The starting design is a helical minibinder of 84 residues, set against bacterial Glutaredoxin-3. It lays its first helix across the target's surface loops, with some support from its third helix.

Starting design: SPSSLSRLKRILVYDMLIQAYTMLDELESKGLFSKELIQQAIDIINFFFNFERRVSRLSDREARRAHREFVRKMNAFRREVERQ

Target: MARDVTVYTTSTCPHCSHVKEFLSQKGVRFKEFNVADDERARDEMVRKTGRMAVPTIIVDGHVVVGFNRSELEKLLMQ

Predicted starting complex, target first:
């Protein structure tokens, strides 16, 4: 069953590249929104998380703020 | 307001703002309050406010140059975090 994965990034965020590399290595497809450029995505990230931090990853509605590899692996194994 | 700026300048302002918030979020969540980290955070925040105050009067080239300096400060901050 396909995962619903969204990643909020900025272009200069180094941990953002680590998250995208990790997801790609796992074969996980994801939507990416640059929250410096995309106001609607920025507002949605803040609405869903209450935080203004990147990277932020949402896996099937579950929020991970920052690159937490072990939490992401746990969510992706479900 | 950022809405009256060129698209480039809006992107640069929001990139800096989001990175500053991410920095503060990381300090709080990790409990990292060394004098060096706090001083770097203050310097970064002051740099952002100075940039935001001036950005409407900068050329795109000047804004990109200031943004590169911000990124250098942020990278130094992240290296210091990693040393903790």
């Amino acid at each position: 069953m396909a995962r619903d994965v969204t990643v909020y990034t900025t272009s200069t965020c180094p941990h953002c590249s680590h998250v995208k590399e990790f997801l790609s290595q796992k074969g996980v497809r994801f939507k990416e929104f640059n929250v410096a450029d995309d106001e609607r995505a920025r507002d949605e990230m803040v609405r869903k998380t209450g935080r203004m931090a990147v990277p932020t990853i949402i896996v099937d509605g579950h929020v991970v703020v920052g690159f937490n590899r072990s939490e992401l692996e746990k969510l992706l194994m479900q | 307001s950022p809405s009256s700026l060129s698209r480039l300048k809006r992107i640069l302002v929001y990139d800096m703002l989001i990175q500053a918030y991410t920095m503060l979020d990381e300090l709080e969540s990790k409990g990292l309050f060394s004098k060096e980290l706090i001083q770097q955070a203050i310097d970064i925040i002051n740099f952002f406010f100075n940039f935001e105050r001036r950005v409407s009067r900068l050329s795109d080239r000047e804004a990109r140059r200031a943004h590169r300096e911000f990124v250098r400060k942020m990278n130094a901050f992240r290296r210091e975090v990693e040393r903790q």

Along helix 1, the binder's Arg7 and Asp25 form salt bridges with target Asp37 and Arg51. Between them, Asp15 and Gln19 hydrogen bond to the loop carrying target Thr12, while Ile11, Tyr14, Ile18, Tyr21 and Thr22 rest on neighbouring surface. From helix 3, Val71 and Arg78 reach target Thr12 and Pro14.

Every structure here, and every gain, loss or tie, is computed rather than measured. Each round edits the binder's running best and is compared with it.

## Round 1: Asp15, Asp25, Arg78

Asp15 hydrogen bonds to target Thr10 and Thr12, Asp25 pairs with target Arg51, and Arg78 leans on target Pro14. What do Asp15Thr, Asp25Pro and Arg78Met do together?

The modelled interface deteriorates sharply, and the binder cannot be placed reliably. Losing both carboxylates probably removes polar anchors, and proline, lacking a backbone NH, may disrupt helix 1. The starting design remains the running best.

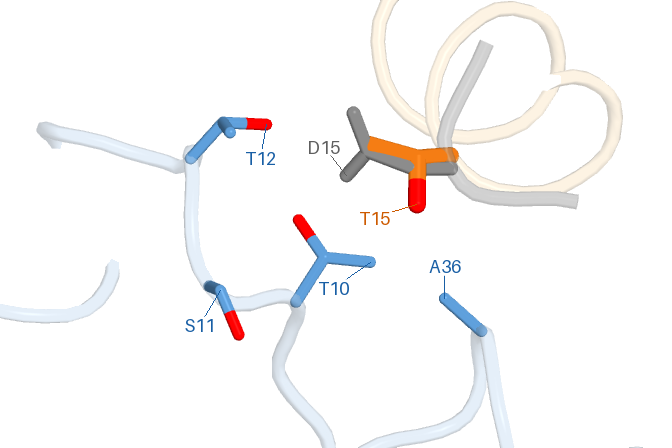
Asp15Thr beside target Thr10, Ser11, Thr12 and Ala36, with the old side chain gray, the new one orange and the target's residues blue. Here and below, any dashes link polar atoms that lie close in one sampled model; the text follows the consensus of the predictions, so the two can differ.

## Round 2: Asp15, Thr22, Asp25

Thr22 touches target Ala53 and hydrogen bonds to the backbone of target Val54. What if Thr22Asn joins Asp15Ala and Asp25Val, at the aspartates facing target Thr12 and Arg51?

The variant comes out far behind in the prediction, with no trustworthy placement. Alanine and valine side chains can form neither hydrogen bonds nor salt bridges, a plausible cause, though Asn22 may contribute.

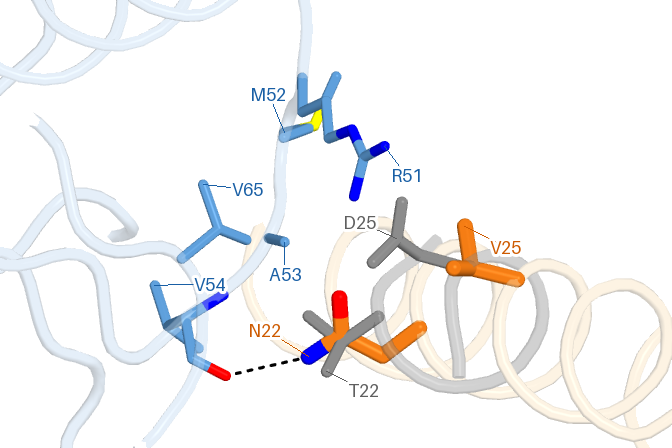
Thr22Asn and Asp25Val near target Arg51, Met52, Ala53, Val54 and Val65.

## Round 3: Glu82

Glu82, near the end of helix 3, has no lasting contact with the target. Does Glu82Asp matter?

It is predicted to be harmless, but is not kept. Asp82 also stays clear of the target and retains the charge, which may explain the tie. Elsewhere, Asp15's packing against target Thr12 and Gln19's bond to that residue's backbone disappear without evident cost.

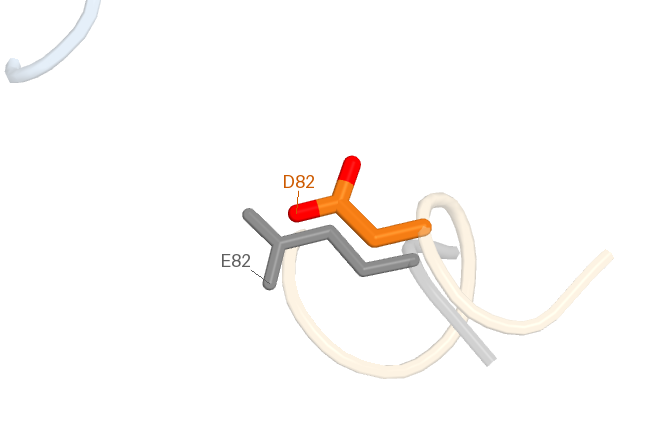
Glu82Asp, with no target residue close enough to draw.

## Round 4: Tyr14, Asp25, Arg78

Tyr14 lies against target Ala36 and Arg42, Asp25 meets target Arg51 and Ala53, and Arg78 touches target Pro14. How do Tyr14His, Asp25Glu and Arg78Leu fare?

They are predicted to destabilize the complex greatly. Yet His14 keeps its neighbours and adds a hydrogen bond to target Arg42, Glu25 keeps the salt bridge while leaving target Ala53, and Leu78 still meets target Pro14. These contacts do not explain so large a drop.

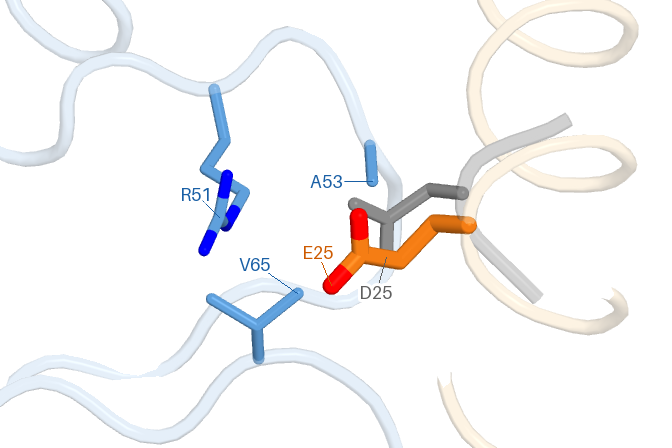
Asp25Glu with target Arg51, Ala53 and Val65.

## Round 5: Tyr14, Ile18, His67

Ile18 nestles among target Thr10, Val35, Ala36, Met52 and Val54. Tyr14 covers target Ala36 and Arg42, and His67 in helix 3 grazes target Thr12. What follows from Tyr14Glu, Ile18Val and His67Leu?

The set is predicted to be very harmful, leaving the binder's position uncertain. Glutamate might seem a natural partner for target Arg42, but giving up the ring while shrinking residue 18 probably leaves nonpolar surface poorly covered.

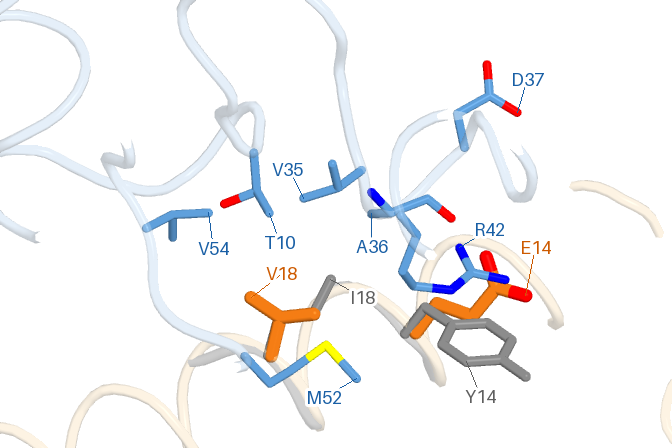
Ile18Val and Tyr14Glu, overlaid on the earlier design's pose, with target Thr10, Val35, Ala36, Asp37, Arg42, Met52 and Val54.

## Round 6: Thr22

Thr22 sits against target Ala53 and bonds to the backbone of target Val54. What happens when Thr22Ser removes only its methyl group?

The modelled interface deteriorates. Ser22 keeps both interactions, but Asp15 and Gln19 lose some contact with target Thr12, and Ile18 leaves target Ala36. The methyl may help seat the helix in this design, although the local contacts do not show how.

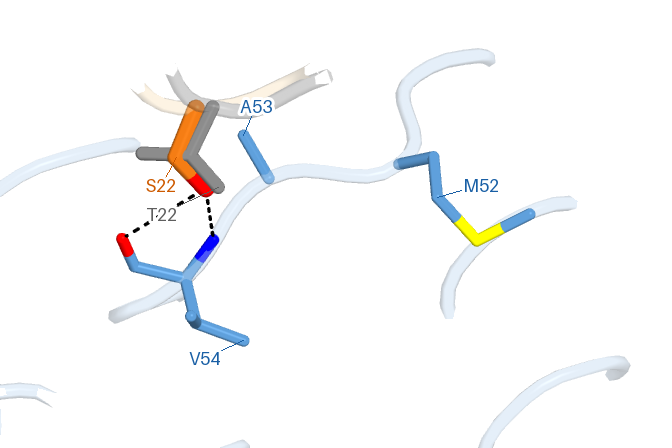
Thr22Ser beside target Met52, Ala53 and Val54.

## Round 7: Met74

Met74, in helix 3, does not consistently reach the target. What does Met74Leu change?

The prediction is essentially level, and the running best stands. Leu74 does not engage the target either, while His67 gains contact with target Thr12 and Gln19 loses its bond to that residue's backbone. Exchanging similar nonpolar side chains here seems to matter little.

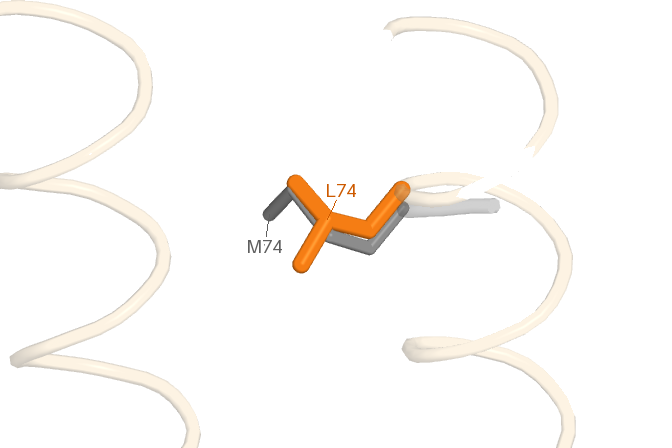
Met74Leu, with no target residue within drawing range.

## Round 8: Ile11, Ser34, Arg78

Ile11 rests against target Asp37, Ser34 lies in a binder loop with no regular target partner, and Arg78 touches target Pro14. What comes of Ile11Thr, Ser34Thr and Arg78Tyr?

The modelled interface improves, and all three edits enter the running best. Thr11 hydrogen bonds to target Asp37 and touches target Ala36, Tyr78 spans target Pro14 and His15, and Thr34 stays out of contact. Some contacts go, including Arg7's salt bridge. A hydroxyl plausibly suits a carboxylate better than a hydrocarbon does, and aromatic rings sit well on proline, but no edit can be credited alone.

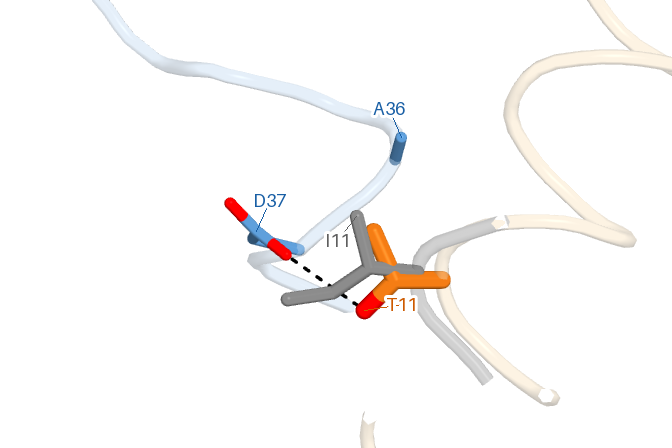
Ile11Thr with target Ala36 and Asp37.

## Round 9: Tyr14

Tyr14's ring lies across target Ala36 and Arg42. What does Tyr14Gly, which removes the side chain, do?

It is predicted to destabilize the complex. Gly14 only brushes those residues, and new contacts from Ile18 to target Arg42 and Asp25 to target Ala53 do not compensate. Lost packing is the likely cause, perhaps compounded by glycine's poor helix propensity.

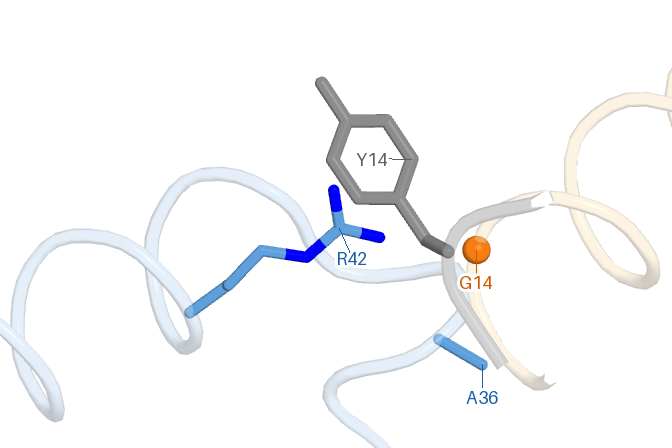
Tyr14Gly next to target Ala36 and Arg42.

## Round 10: Arg10, Tyr14, Asp25

Arg10 in helix 1 pairs with target Glu39 but lies near the like charge of target Arg42, which Tyr14 touches. Asp25 pairs with target Arg51. Where do Arg10Val, Tyr14Arg and Asp25Pro lead?

The variant falls far behind in the prediction, and no dependable arrangement emerges. Any relief from repulsion is probably outweighed by the lost salt bridges, a new positive charge facing target Arg42, and proline within the helix.

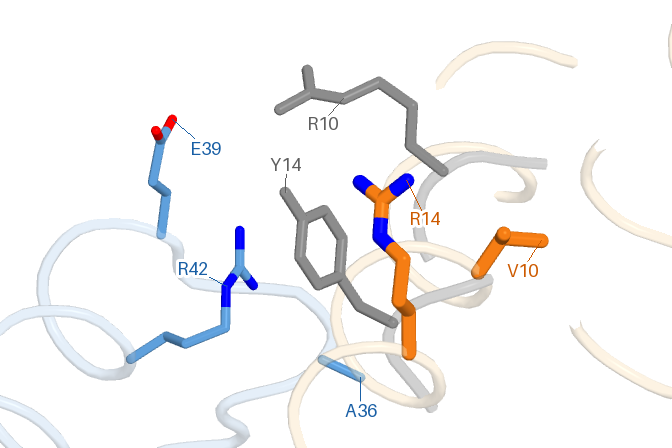
Tyr14Arg and Arg10Val, superposed on the earlier design's pose, with target Ala36, Glu39 and Arg42.

## Round 11: Gln19, Glu26, Val71

Gln19 hydrogen bonds to target Thr12, Val71 sits against that same threonine, and Glu26 in helix 1 skims target His15. How do Gln19Asn, Glu26Gln and Val71Glu compare?

Together they are predicted to be harmful. Asn19 bonds to target Thr10 and Thr12, Gln26 has no persistent partner, and Glu71 still touches target Thr12. Placing a charge where valine sat may be costly, but this round cannot separate the edits.

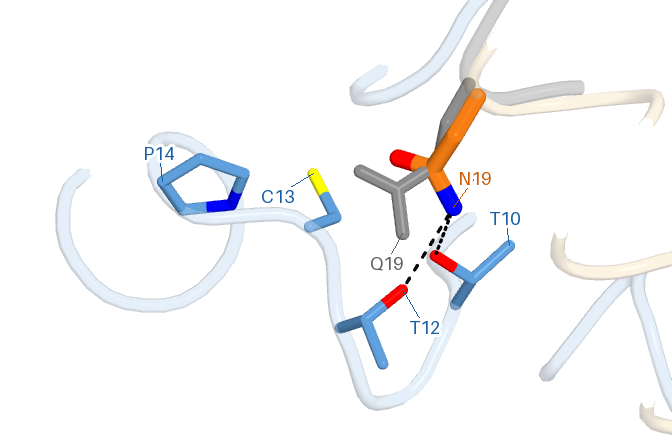
Gln19Asn with target Thr10, Thr12, Cys13 and Pro14.

## Round 12: Arg7, Tyr14, Tyr21

Arg7 now lacks a regular partner, Tyr14 covers target Ala36 and Arg42, and Tyr21 rests on target Met52. What is the effect of Arg7Lys, Tyr14Phe and Tyr21Asp?

The modelled interface deteriorates greatly. Lys7 bonds to the backbone of target Asp37, while Thr11 loses its hydrogen bond to that residue. Phe14 extends to target Met52, and Asp21 touches that methionine and bonds to its backbone. Replacing a ring with a carboxylate beside a greasy side chain is a plausible cost.

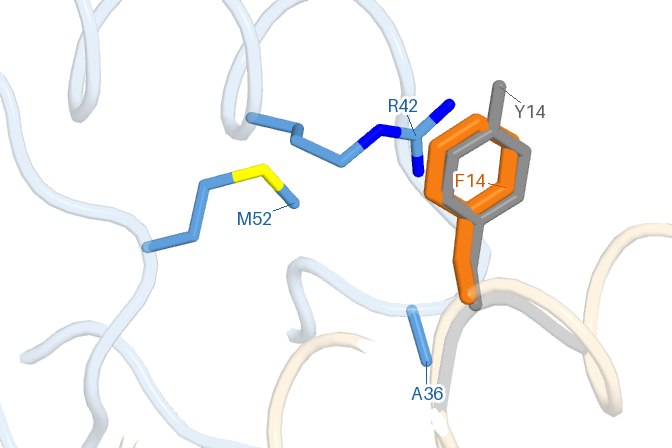
Tyr14Phe among target Ala36, Arg42 and Met52.

## Round 13: Gln19

Gln19 reaches target Thr12 with its amide. What does Gln19Asn, shorter by one carbon, do alone?

It is predicted to stabilize the complex and joins the running best. Asn19 keeps the hydrogen bond, Asp15 regains packing against target Thr12, and Met74 now meets target Thr12 and Pro14. The shorter side chain seems to let this loop settle closer. Round 11's loss therefore probably involves Glu26Gln, Val71Glu or both.

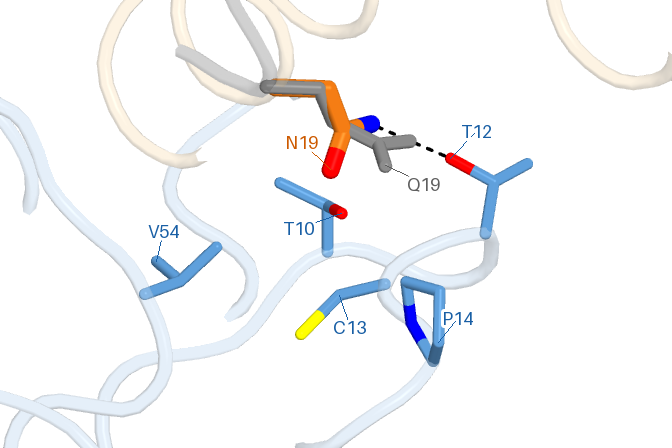
Gln19Asn beside target Thr10, Thr12, Cys13, Pro14 and Val54.

## Round 14: Arg7, Asp15, Glu26

Asp15 bonds to target Thr10 and Thr12, while Arg7 and Glu26 just skirt target Asp37 and His15, respectively. What do Arg7Asn, Asp15Tyr and Glu26Asn bring?

A large destabilization is predicted. Asn7 loses touch and Asn26 stays marginal. Tyr15 lies against both threonines but bonds only to the backbone of target Thr12. Asn19 switches to target Thr10, and Met74 leaves target Pro14. The bulky ring probably disturbs a polar network suited to a small carboxylate.

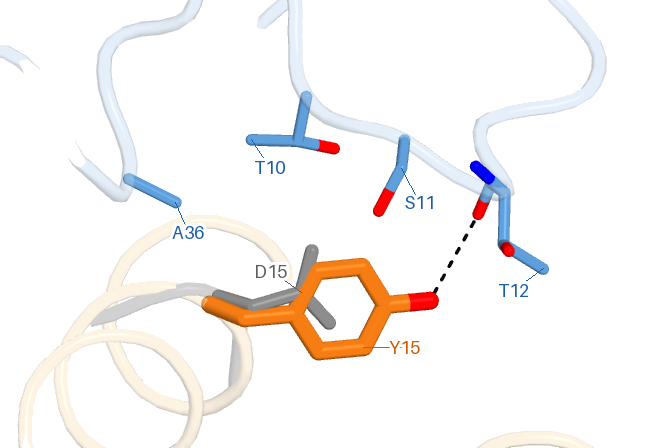
Asp15Tyr with target Thr10, Ser11, Thr12 and Ala36.

## Round 15: Asn50

Asn50 sits in helix 2, without sustained target contact. Does Asn50Arg make a difference?

The variant comes out behind in the prediction. Arg50 does not engage the target either, so the contacts offer no explanation. An effect on the binder's own fold or charge is possible.

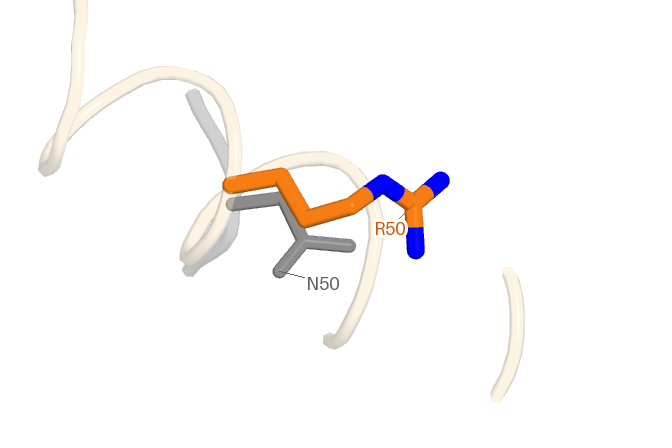
Asn50Arg, with no target residue near enough to show.

## Round 16: Tyr14

Tyr14 still lies on target Ala36 and Arg42. What happens when Tyr14Phe removes just its hydroxyl?

The edit is predicted to be harmless and is not carried forward. Phe14 keeps the same neighbours. Taken with the glycine result, this suggests that the ring does the work, and it points to Arg7Lys or Tyr21Asp for round 12's loss.

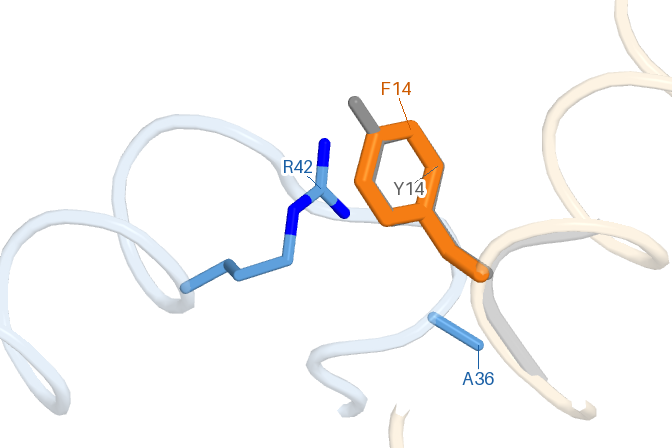
Tyr14Phe against target Ala36 and Arg42.

## Round 17: Thr22, Met74, Glu82

Thr22 bonds to the backbone of target Val54, Met74 touches target Thr12 and Pro14, and Glu82 has no steady partner. How do Thr22Ser, Met74Leu and Glu82Asp combine?

The modelled interface holds about level, and the running best stays. Ser22 keeps the bond and touches target Ala53, while Leu74 retains only target Pro14. Asp82 hydrogen bonds to target His15, which Tyr78 also contacts. These additions may offset the cost serine showed in round 6, or that cost may depend on the surrounding design.

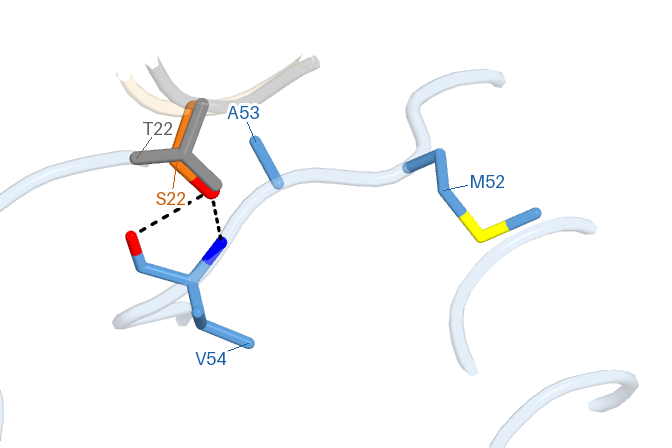
Thr22Ser with target Met52, Ala53 and Val54.

## Round 18: Ile18, Thr22, Asp25

Ile18 sits among target Thr10, Val35, Met52 and Val54, Thr22 bonds to the backbone of target Val54, and Asp25 pairs with target Arg51. What results from Ile18Glu, Thr22Ala and Asp25Glu?

The combination is predicted to be very harmful, and the binder finds no convincing position. Burying a charge in a largely nonpolar patch is a likely cause, and alanine cannot supply threonine's hydrogen bond.

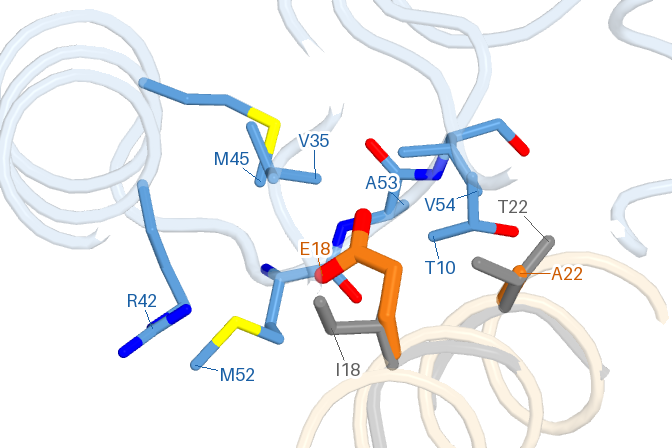
Ile18Glu and Thr22Ala, laid onto the earlier design's pose, with target Thr10, Val35, Arg42, Met45, Met52, Ala53 and Val54.

## What the target asks of a binder

The best design overall comes from round 13 and carries Ile11Thr, Gln19Asn, Ser34Thr and Arg78Tyr. It comes out far ahead of the start in the prediction, with a confidently modelled interface.

Final design: SPSSLSRLKRTLVYDMLINAYTMLDELESKGLFTKELIQQAIDIINFFFNFERRVSRLSDREARRAHREFVRKMNAFYREVERQ

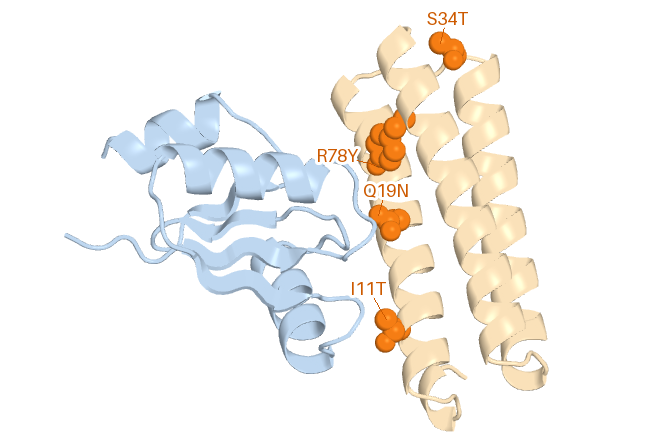
The final complex, with the target pale blue, the binder pale orange and side chains that differ from the start as orange spheres.

So what do the predictions favor? Helix 1 carries the interface, with an aromatic ring at 14 over target Ala36 and Arg42, Ile18 in the nonpolar patch, and Tyr21 on target Met52. Compact polar side chains accompany them: Thr11 for target Asp37, Asp15 and Asn19 for the loop around target Thr12, a hydroxyl at 22 (most safely threonine) for the backbone of target Val54, and Asp25 for target Arg51. From helix 3, Val71, Met74 and Tyr78 cover target Thr12 and Pro14.

The evidence is most direct at binder positions 14, 19 and 22, which are edited singly, while the other preferences rest on combined edits. The predictions argue against replacing Asp15 or Asp25, putting glycine at 14 or proline in helix 1, and introducing charges at 14, 18, 21 or 71.